# Mutating a minibinder against a DUF4357 domain

How can a small helical protein grip a site made largely of loops? This one, on a DUF4357 domain-containing protein from Paenibacillaceae, mixes exposed backbone, hydrophobic side chains and positive charges, so a binder must cover oily patches while satisfying the polar groups between them. All structures and binding outcomes here come from computation, not measurement.

Target: MLTIKAKLKPAPQSNLTANIFLNDATGVYDSSAGIYERVVLLPGSILAKHDTKGWIYRDLESLVRSEHVEKIGNQYKVLKPIVGSTSGTAAAVLGEGVVPNGFDEWKLATGKSINESGER

Starting binder: MPAAVRALLGTSDPDFQREILALKGPEIAGLPMSRREMRRVIAVIRSLPPDPDFAEVARALERRLAQ

Structure prediction before any mutation:
Amino acid sequence: MLTIKAKLKPAPQSNLTANIFLNDATGVYDSSAGIYERVVLLPGSILAKHDTKGWIYRDLESLVRSEHVEKIGNQYKVLKPIVGSTSGTAAAVLGEGVVPNGFDEWKLATGKSINESGER
Amino acid sequence: MPAAVRALLGTSDPDFQREILALKGPEIAGLPMSRREMRRVIAVIRSLPPDPDFAEVARALERRLAQ
């Protein structure tokens, strides 16, 4: 039996320093973390509009109810740290569509992606 | 070919394969696919470190192939 799991959830840790960037979002990438906990999205990050039938929308609306995220117009603003996979967090920032490759989308301060940097 | 399946089969990067399966695995198990596509998805899952959730996707596809 296939189980639906949360793809974005409250982060187990706070007070982290950003080391990755994508559009108006900042995050902390930890290559040693499990696949579902690899990127923490930091407060102030802006996330895109999402299809109400999509998996990201369901998680974001749960996070609005728990006051981790604030809905502003058709976008979301992170209020408290939330966590997900490298590509799941990239999808939250970029919006609806095919699953983006977060290892290419997230950029370090150098402007290189995680893939280009060798930080995987 | 459904977009999620195209993404999964269009990459050789095992970390990205794991992320697609983590994000879309349950959806992929139910998507319209040819028998060849189902076998390719199963092969990708088998090439990755064992994971109970991915194994469930593979089992669902194997059940479809047995029908």

Every mutation is in the 67-residue binder, and each design is compared with its parent, the best design so far.

## Aspartate 15 to glutamate, phenylalanine 16 to tyrosine, arginine 18 to glutamine

What do these changes to the binder's second helix do? They are predicted to strengthen binding greatly. Glu15 keeps aspartate's contacts with target Phe103 and Arg120, adding packing on Ile35 and a salt bridge to Arg38. Tyr16 still lies against target Pro100 and Asn101, but now touches Ser87 and hydrogen-bonds to the backbone of Val99 and Pro100. Gln18 removes a positive charge near target Arg38. Individual contributions are unresolved here, and all three mutations carry forward.

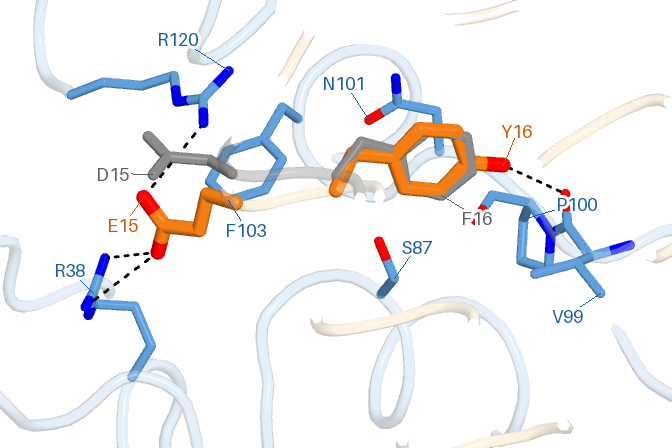
Phenylalanine 16 to tyrosine and aspartate 15 to glutamate near target Arg38, Pro100 and Arg120, with old side chains gray, new ones orange and target residues blue. Dashes in these pictures mark polar contacts in a single prediction; the text follows the consensus of the predictions, so the two can differ.

## Aspartate 13 to tyrosine, glutamate 15 to leucine, glutamate 19 to proline

Can uncharged residues replace these acids? The design ranks far lower, with no reliable pose. In the parent, binder Asp13 and Glu15 pair with target arginines, and Glu19 hydrogen-bonds to target Thr86 and Ser87. The replacements lack those carboxylates, and proline may also distort the second helix.

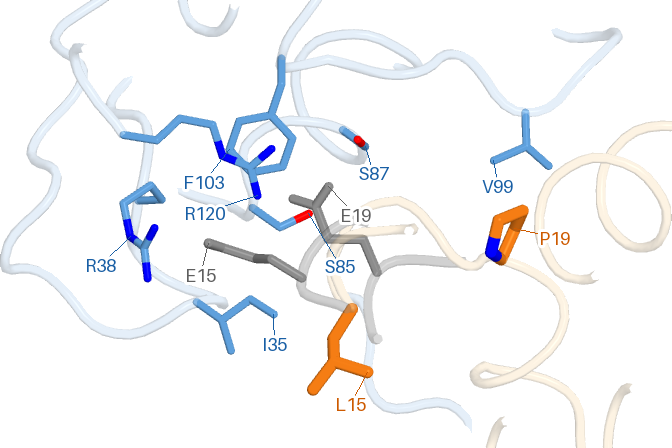
Glutamate 19 to proline and glutamate 15 to leucine, overlaid on the parent's pose near target Arg38, Ser87 and Arg120.

## Alanine 3 to arginine

What does a long, charged side chain do in the first helix? It is predicted to be neutral. Binder residue 3 trades packing on target Val98 for a hydrogen bond to the Gly97 backbone, apparently an even exchange. The parent stays.

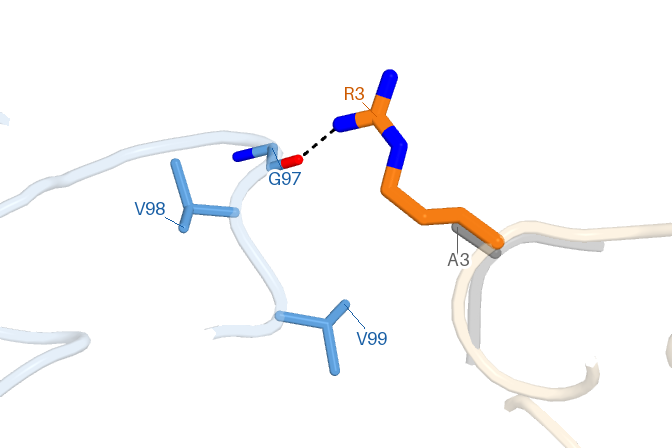
Alanine 3 to arginine beside target Gly97, Val98 and Val99.

## Tyrosine 16 to threonine

Can a smaller hydroxyl-bearing residue serve here? This design is a much poorer predicted binder, and its placement is uncertain. Threonine probably lacks the reach and flat surface with which tyrosine covers target Pro100 and hydrogen-bonds to the loop's backbone.

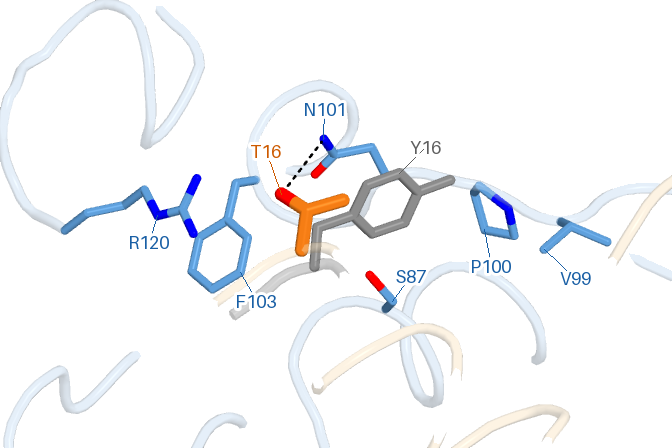
Tyrosine 16 to threonine near target Val99, Pro100 and Asn101.

## Glutamate 15 to aspartate

Does the length of this acid matter? Shortening it is predicted to weaken binding greatly. Binder Asp15 still pairs with target Arg38 and Arg120 but no longer touches Ile35, and binder Tyr16 loses target Ser87. Glutamate's extra methylene seems to let salt bridges and packing coexist.

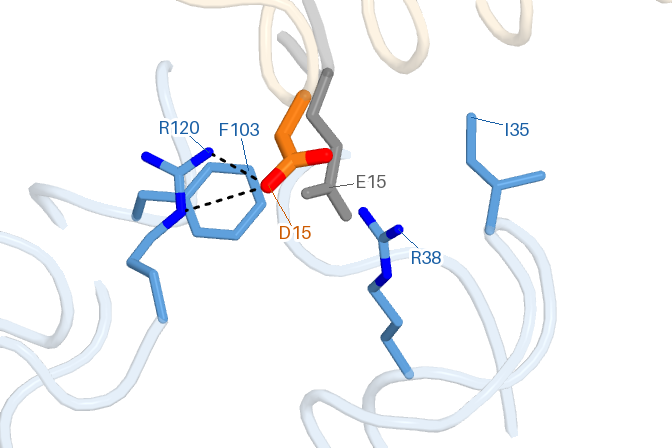
Glutamate 15 to aspartate among target Ile35, Arg38, Phe103 and Arg120.

## Glutamate 15 to aspartate, tyrosine 16 to histidine, glutamine 18 to glutamate

How does the second helix fare with this combination? It ranks far lower. Binder Asp15 loses target Ile35 and Arg38, His16 lacks tyrosine's backbone hydrogen bonds, and Glu18 touches Ile35 as glutamine does. Since Asp15 is costly alone, the other mutations cannot be judged.

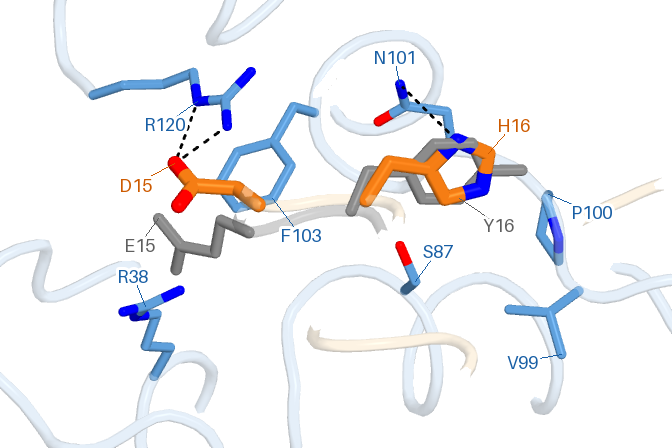
Tyrosine 16 to histidine and glutamate 15 to aspartate near target Arg38, Pro100 and Arg120.

## Alanine 3 to arginine, lysine 24 to proline, glutamate 56 to methionine

What follows from changing three separate helices? The result is a better predicted binder and the new parent. Arg3 leaves target Val98 to pack on Gly97 and hydrogen-bond to its backbone. Pro24 rests against target Trp55, whereas lysine touches Val99. Met56 keeps glutamate's contact with target Leu2, offering it a more hydrophobic partner. Binder Leu23 also gains a backbone hydrogen bond to target Lys7. Arg3 alone is neutral, which hints at the other mutations or the combination.

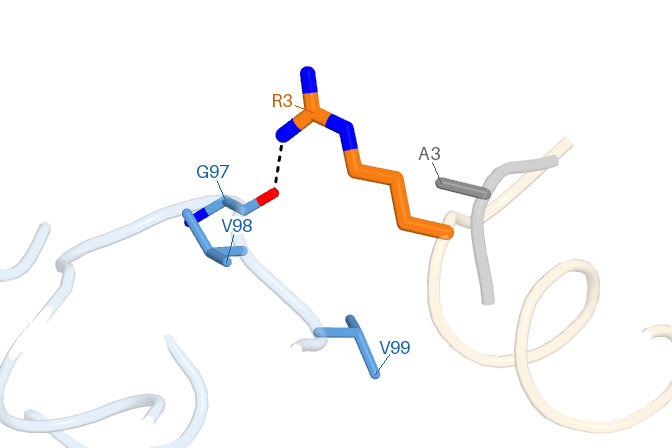
Alanine 3 to arginine near target Gly97, Val98 and Val99.

## Glutamate 15 to leucine

Can hydrophobic packing substitute for charge? The mutation is predicted to be strongly deleterious. Binder Leu15 touches target Phe103 and Arg120 but forms no salt bridge and misses Ile35. Binder Glu19 picks up target Arg38 and Ile35, apparently without compensating.

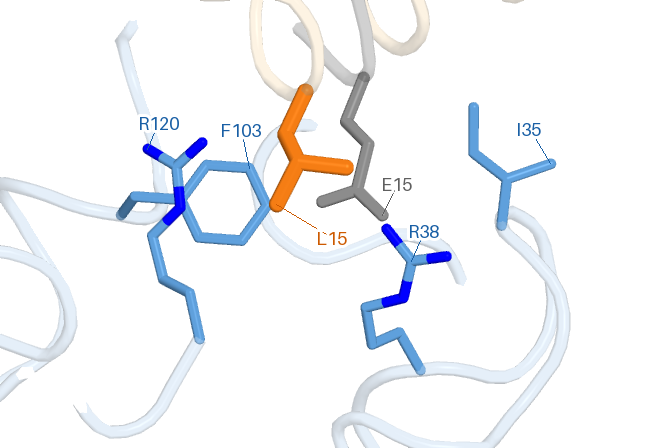
Glutamate 15 to leucine among target Ile35, Arg38, Phe103 and Arg120.

## Alanine 7 to glycine, glutamate 19 to glutamine, isoleucine 20 to valine

Are these modest changes to the first two helices tolerated? The design ranks far lower. Binder Gln19 keeps hydrogen bonds to target Ser87 but exchanges the Thr86 backbone for that of Ile35. Gly7 loses alanine's faint contact with target Val99, which Val20, like isoleucine, only grazes. Lost charge or a less stable helix could be responsible.

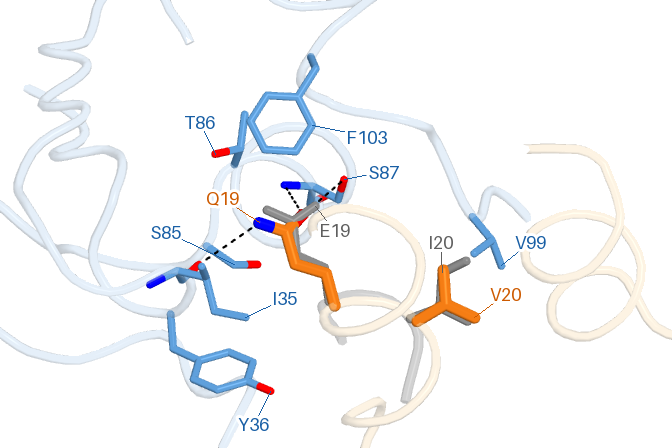
Glutamate 19 to glutamine and isoleucine 20 to valine near target Thr86, Ser87 and Val99.

## Glutamate 15 to aspartate, isoleucine 20 to aspartate, leucine 23 to lysine

What if the second helix carries more charges? Predicted binding is much weaker, and no dependable pose emerges. Besides the costly Asp15, the binder now has charges where Ile20 grazes target Val99 and Leu23 packs on target Ile56, plausibly a poor match for those hydrophobic neighbours.

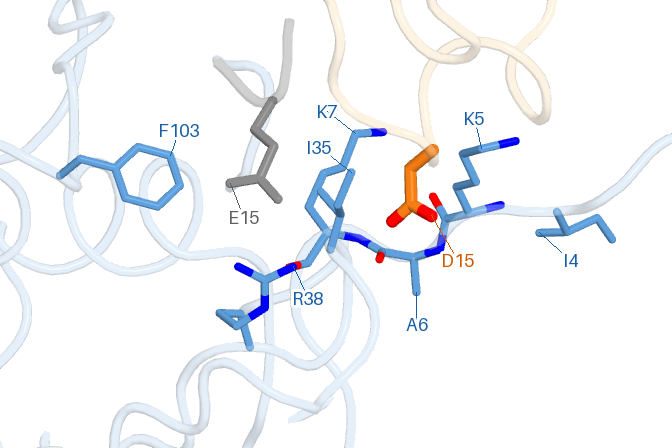
Glutamate 15 to aspartate, superimposed on the parent's pose near target Ile35, Arg38 and Phe103.

## Arginine 3 to leucine

Does a hydrophobic residue suit this first-helix position? The design ranks lower. Binder Leu3 loses the hydrogen bond to target Gly97 and only brushes Gly97 through Val99. Alanine also lacks that bond yet matches arginine, so leucine's failure to pack closely may matter too.

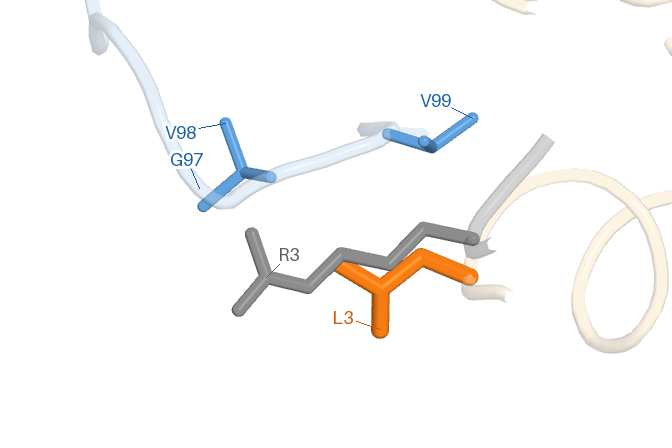
Arginine 3 to leucine beside target Gly97, Val98 and Val99.

## Isoleucine 28 to phenylalanine

What does an aromatic ring do in the third helix? It is predicted to be beneficial, and this design becomes the parent. Neither side chain touches the target consistently, so the contacts offer no explanation. Better packing within the binder is one possibility.

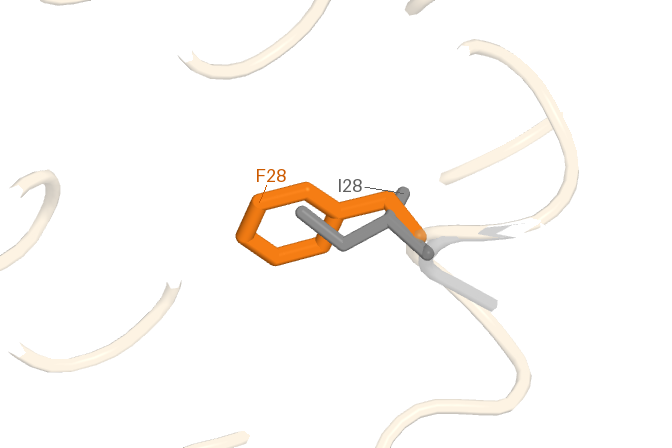
Isoleucine 28 to phenylalanine, with no target residue near enough to draw.

## Tyrosine 16 to histidine, proline 24 to leucine, glutamate 27 to proline

How do these changes to the second and third helices fare? They are predicted to weaken binding sharply. Binder His16 hydrogen-bonds to target Pro100 and Asn101, but loses the Val99 bond and packing on Ser87 and Pro100. Leu24 still touches target Trp55, while Pro27 forfeits glutamate's hydrogen bond to it. Either site could explain the drop.

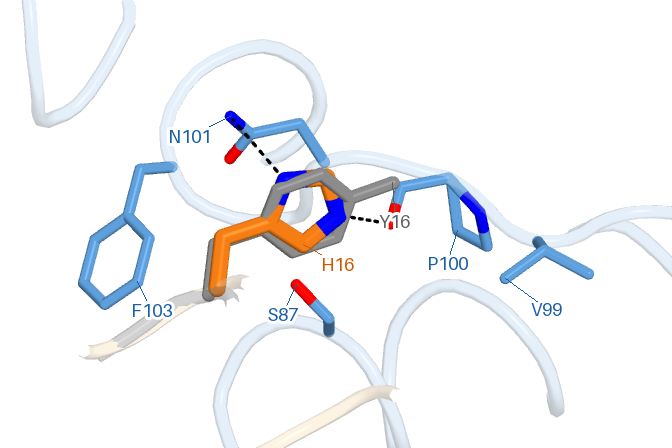
Tyrosine 16 to histidine near target Ser87, Val99, Pro100 and Asn101.

## Alanine 4 to glycine, leucine 23 to arginine, aspartate 51 to glutamate

What happens when two helices and a loop change together? The design is a poorer predicted binder. Binder Gly4 loses target Trp55, Arg23 moves from target Lys7 to Trp55, and Glu51 lacks aspartate's salt bridge to target Lys5. Binder Asp53 loses Lys5 too, leaving no single clear cause.

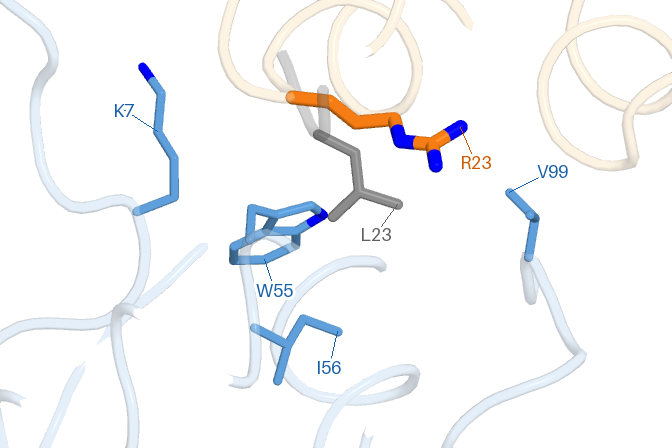
Leucine 23 to arginine near target Lys7, Trp55 and Ile56.

## Tyrosine 16 to glutamine, proline 26 to glutamate, glutamate 27 to proline

Can the interface accommodate this set? The design ranks far lower, and its pose shifts. Binder Gln16 leaves target Val99 and Pro100, hydrogen-bonding to Asn101 and Asn115 instead. In the third helix, Glu26 loses target Leu2 and Pro27 loses Trp55. Binder Glu15 also parts from target Phe103 and Arg120. The new polar contacts appear insufficient to offset these losses.

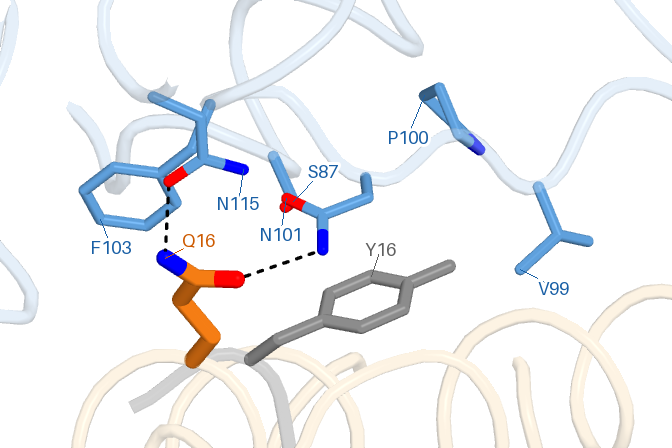
Tyrosine 16 to glutamine near target Pro100, Asn101 and Asn115.

## Glutamate 15 to phenylalanine, alanine 22 to isoleucine, leucine 23 to phenylalanine

What does more hydrophobic bulk on the second helix do? It is predicted to be strongly deleterious. Binder Ile22 adds target Ile35 to its Tyr36 contact, and Phe23 trades target Lys7 for Ile56, Gly88 and Ala91. Phe15, like leucine there, loses Ile35 and the salt bridges, which may outweigh any added packing.

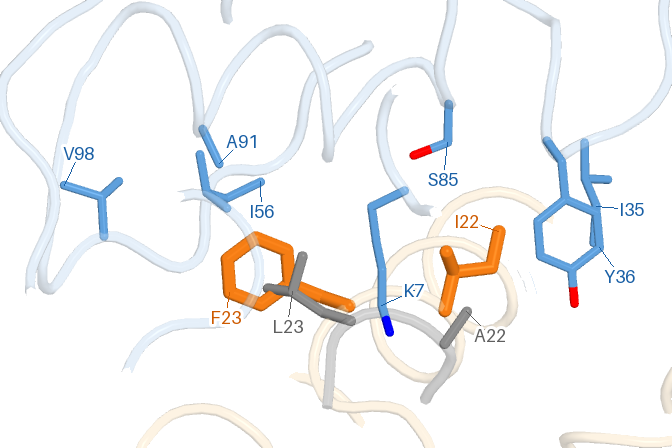
Leucine 23 to phenylalanine and alanine 22 to isoleucine near target Lys7, Tyr36 and Ile56.

## Proline 26 to aspartate, aspartate 51 to asparagine, phenylalanine 54 to tyrosine

How do these mutations outside the second helix fare? The design is a much poorer predicted binder. Binder Asp26 loses target Leu2, and neighbouring Glu27 loses target Trp55. Asn51 swaps a salt bridge with target Lys5 for a hydrogen bond to Tyr36, which Tyr54, like phenylalanine, merely skims. The cost may be shared.

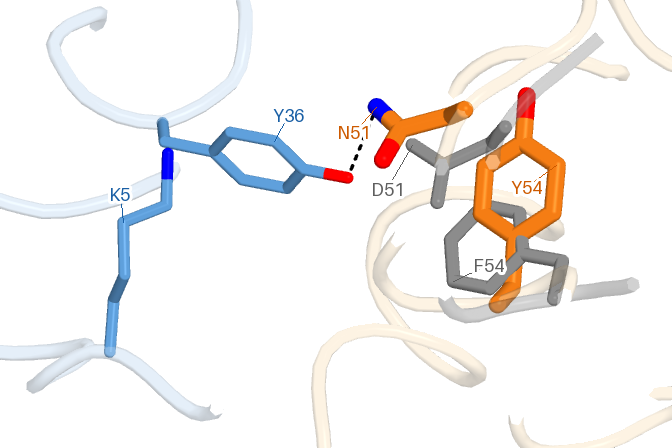
Aspartate 51 to asparagine and phenylalanine 54 to tyrosine near target Lys5 and Tyr36.

## What this target wants

The best design carries Arg3, Glu15, Tyr16, Gln18, Pro24, Phe28 and Met56. It ranks far above the start, with a confidently predicted interface.

Its sequence: MPRAVRALLGTSDPEYQQEILALPGPEFAGLPMSRREMRRVIAVIRSLPPDPDFAMVARALERRLAQ

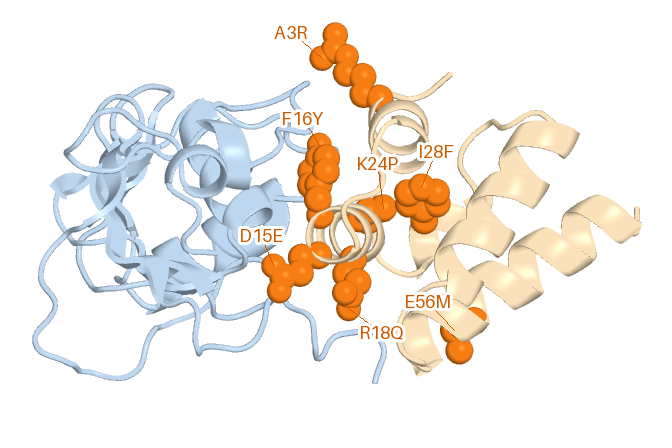
The final complex, with target pale blue, binder pale orange and side chains differing from the start as orange spheres.

The predictions favor an interface centred on the binder's second helix. Position 15 wants glutamate, long enough to pack on target Ile35 and Phe103 while pairing with Arg38 and Arg120. Position 16 wants tyrosine, whose ring and hydroxyl suit the target's Val99–Asn101 loop. Glu19 against target Thr86 and Ser87 also looks important, though it is never changed alone.

Phenylalanine is favored over isoleucine at binder position 28. Evidence from combined mutations more tentatively supports Pro24 and Glu27 at target Trp55, Pro26 and Met56 at target Leu2, Leu23 beside target Lys7, and aspartates facing target Lys5.

The predictions argue against shortening or neutralizing Glu15, shrinking Tyr16, or placing leucine at binder position 3, where alanine and arginine fare alike.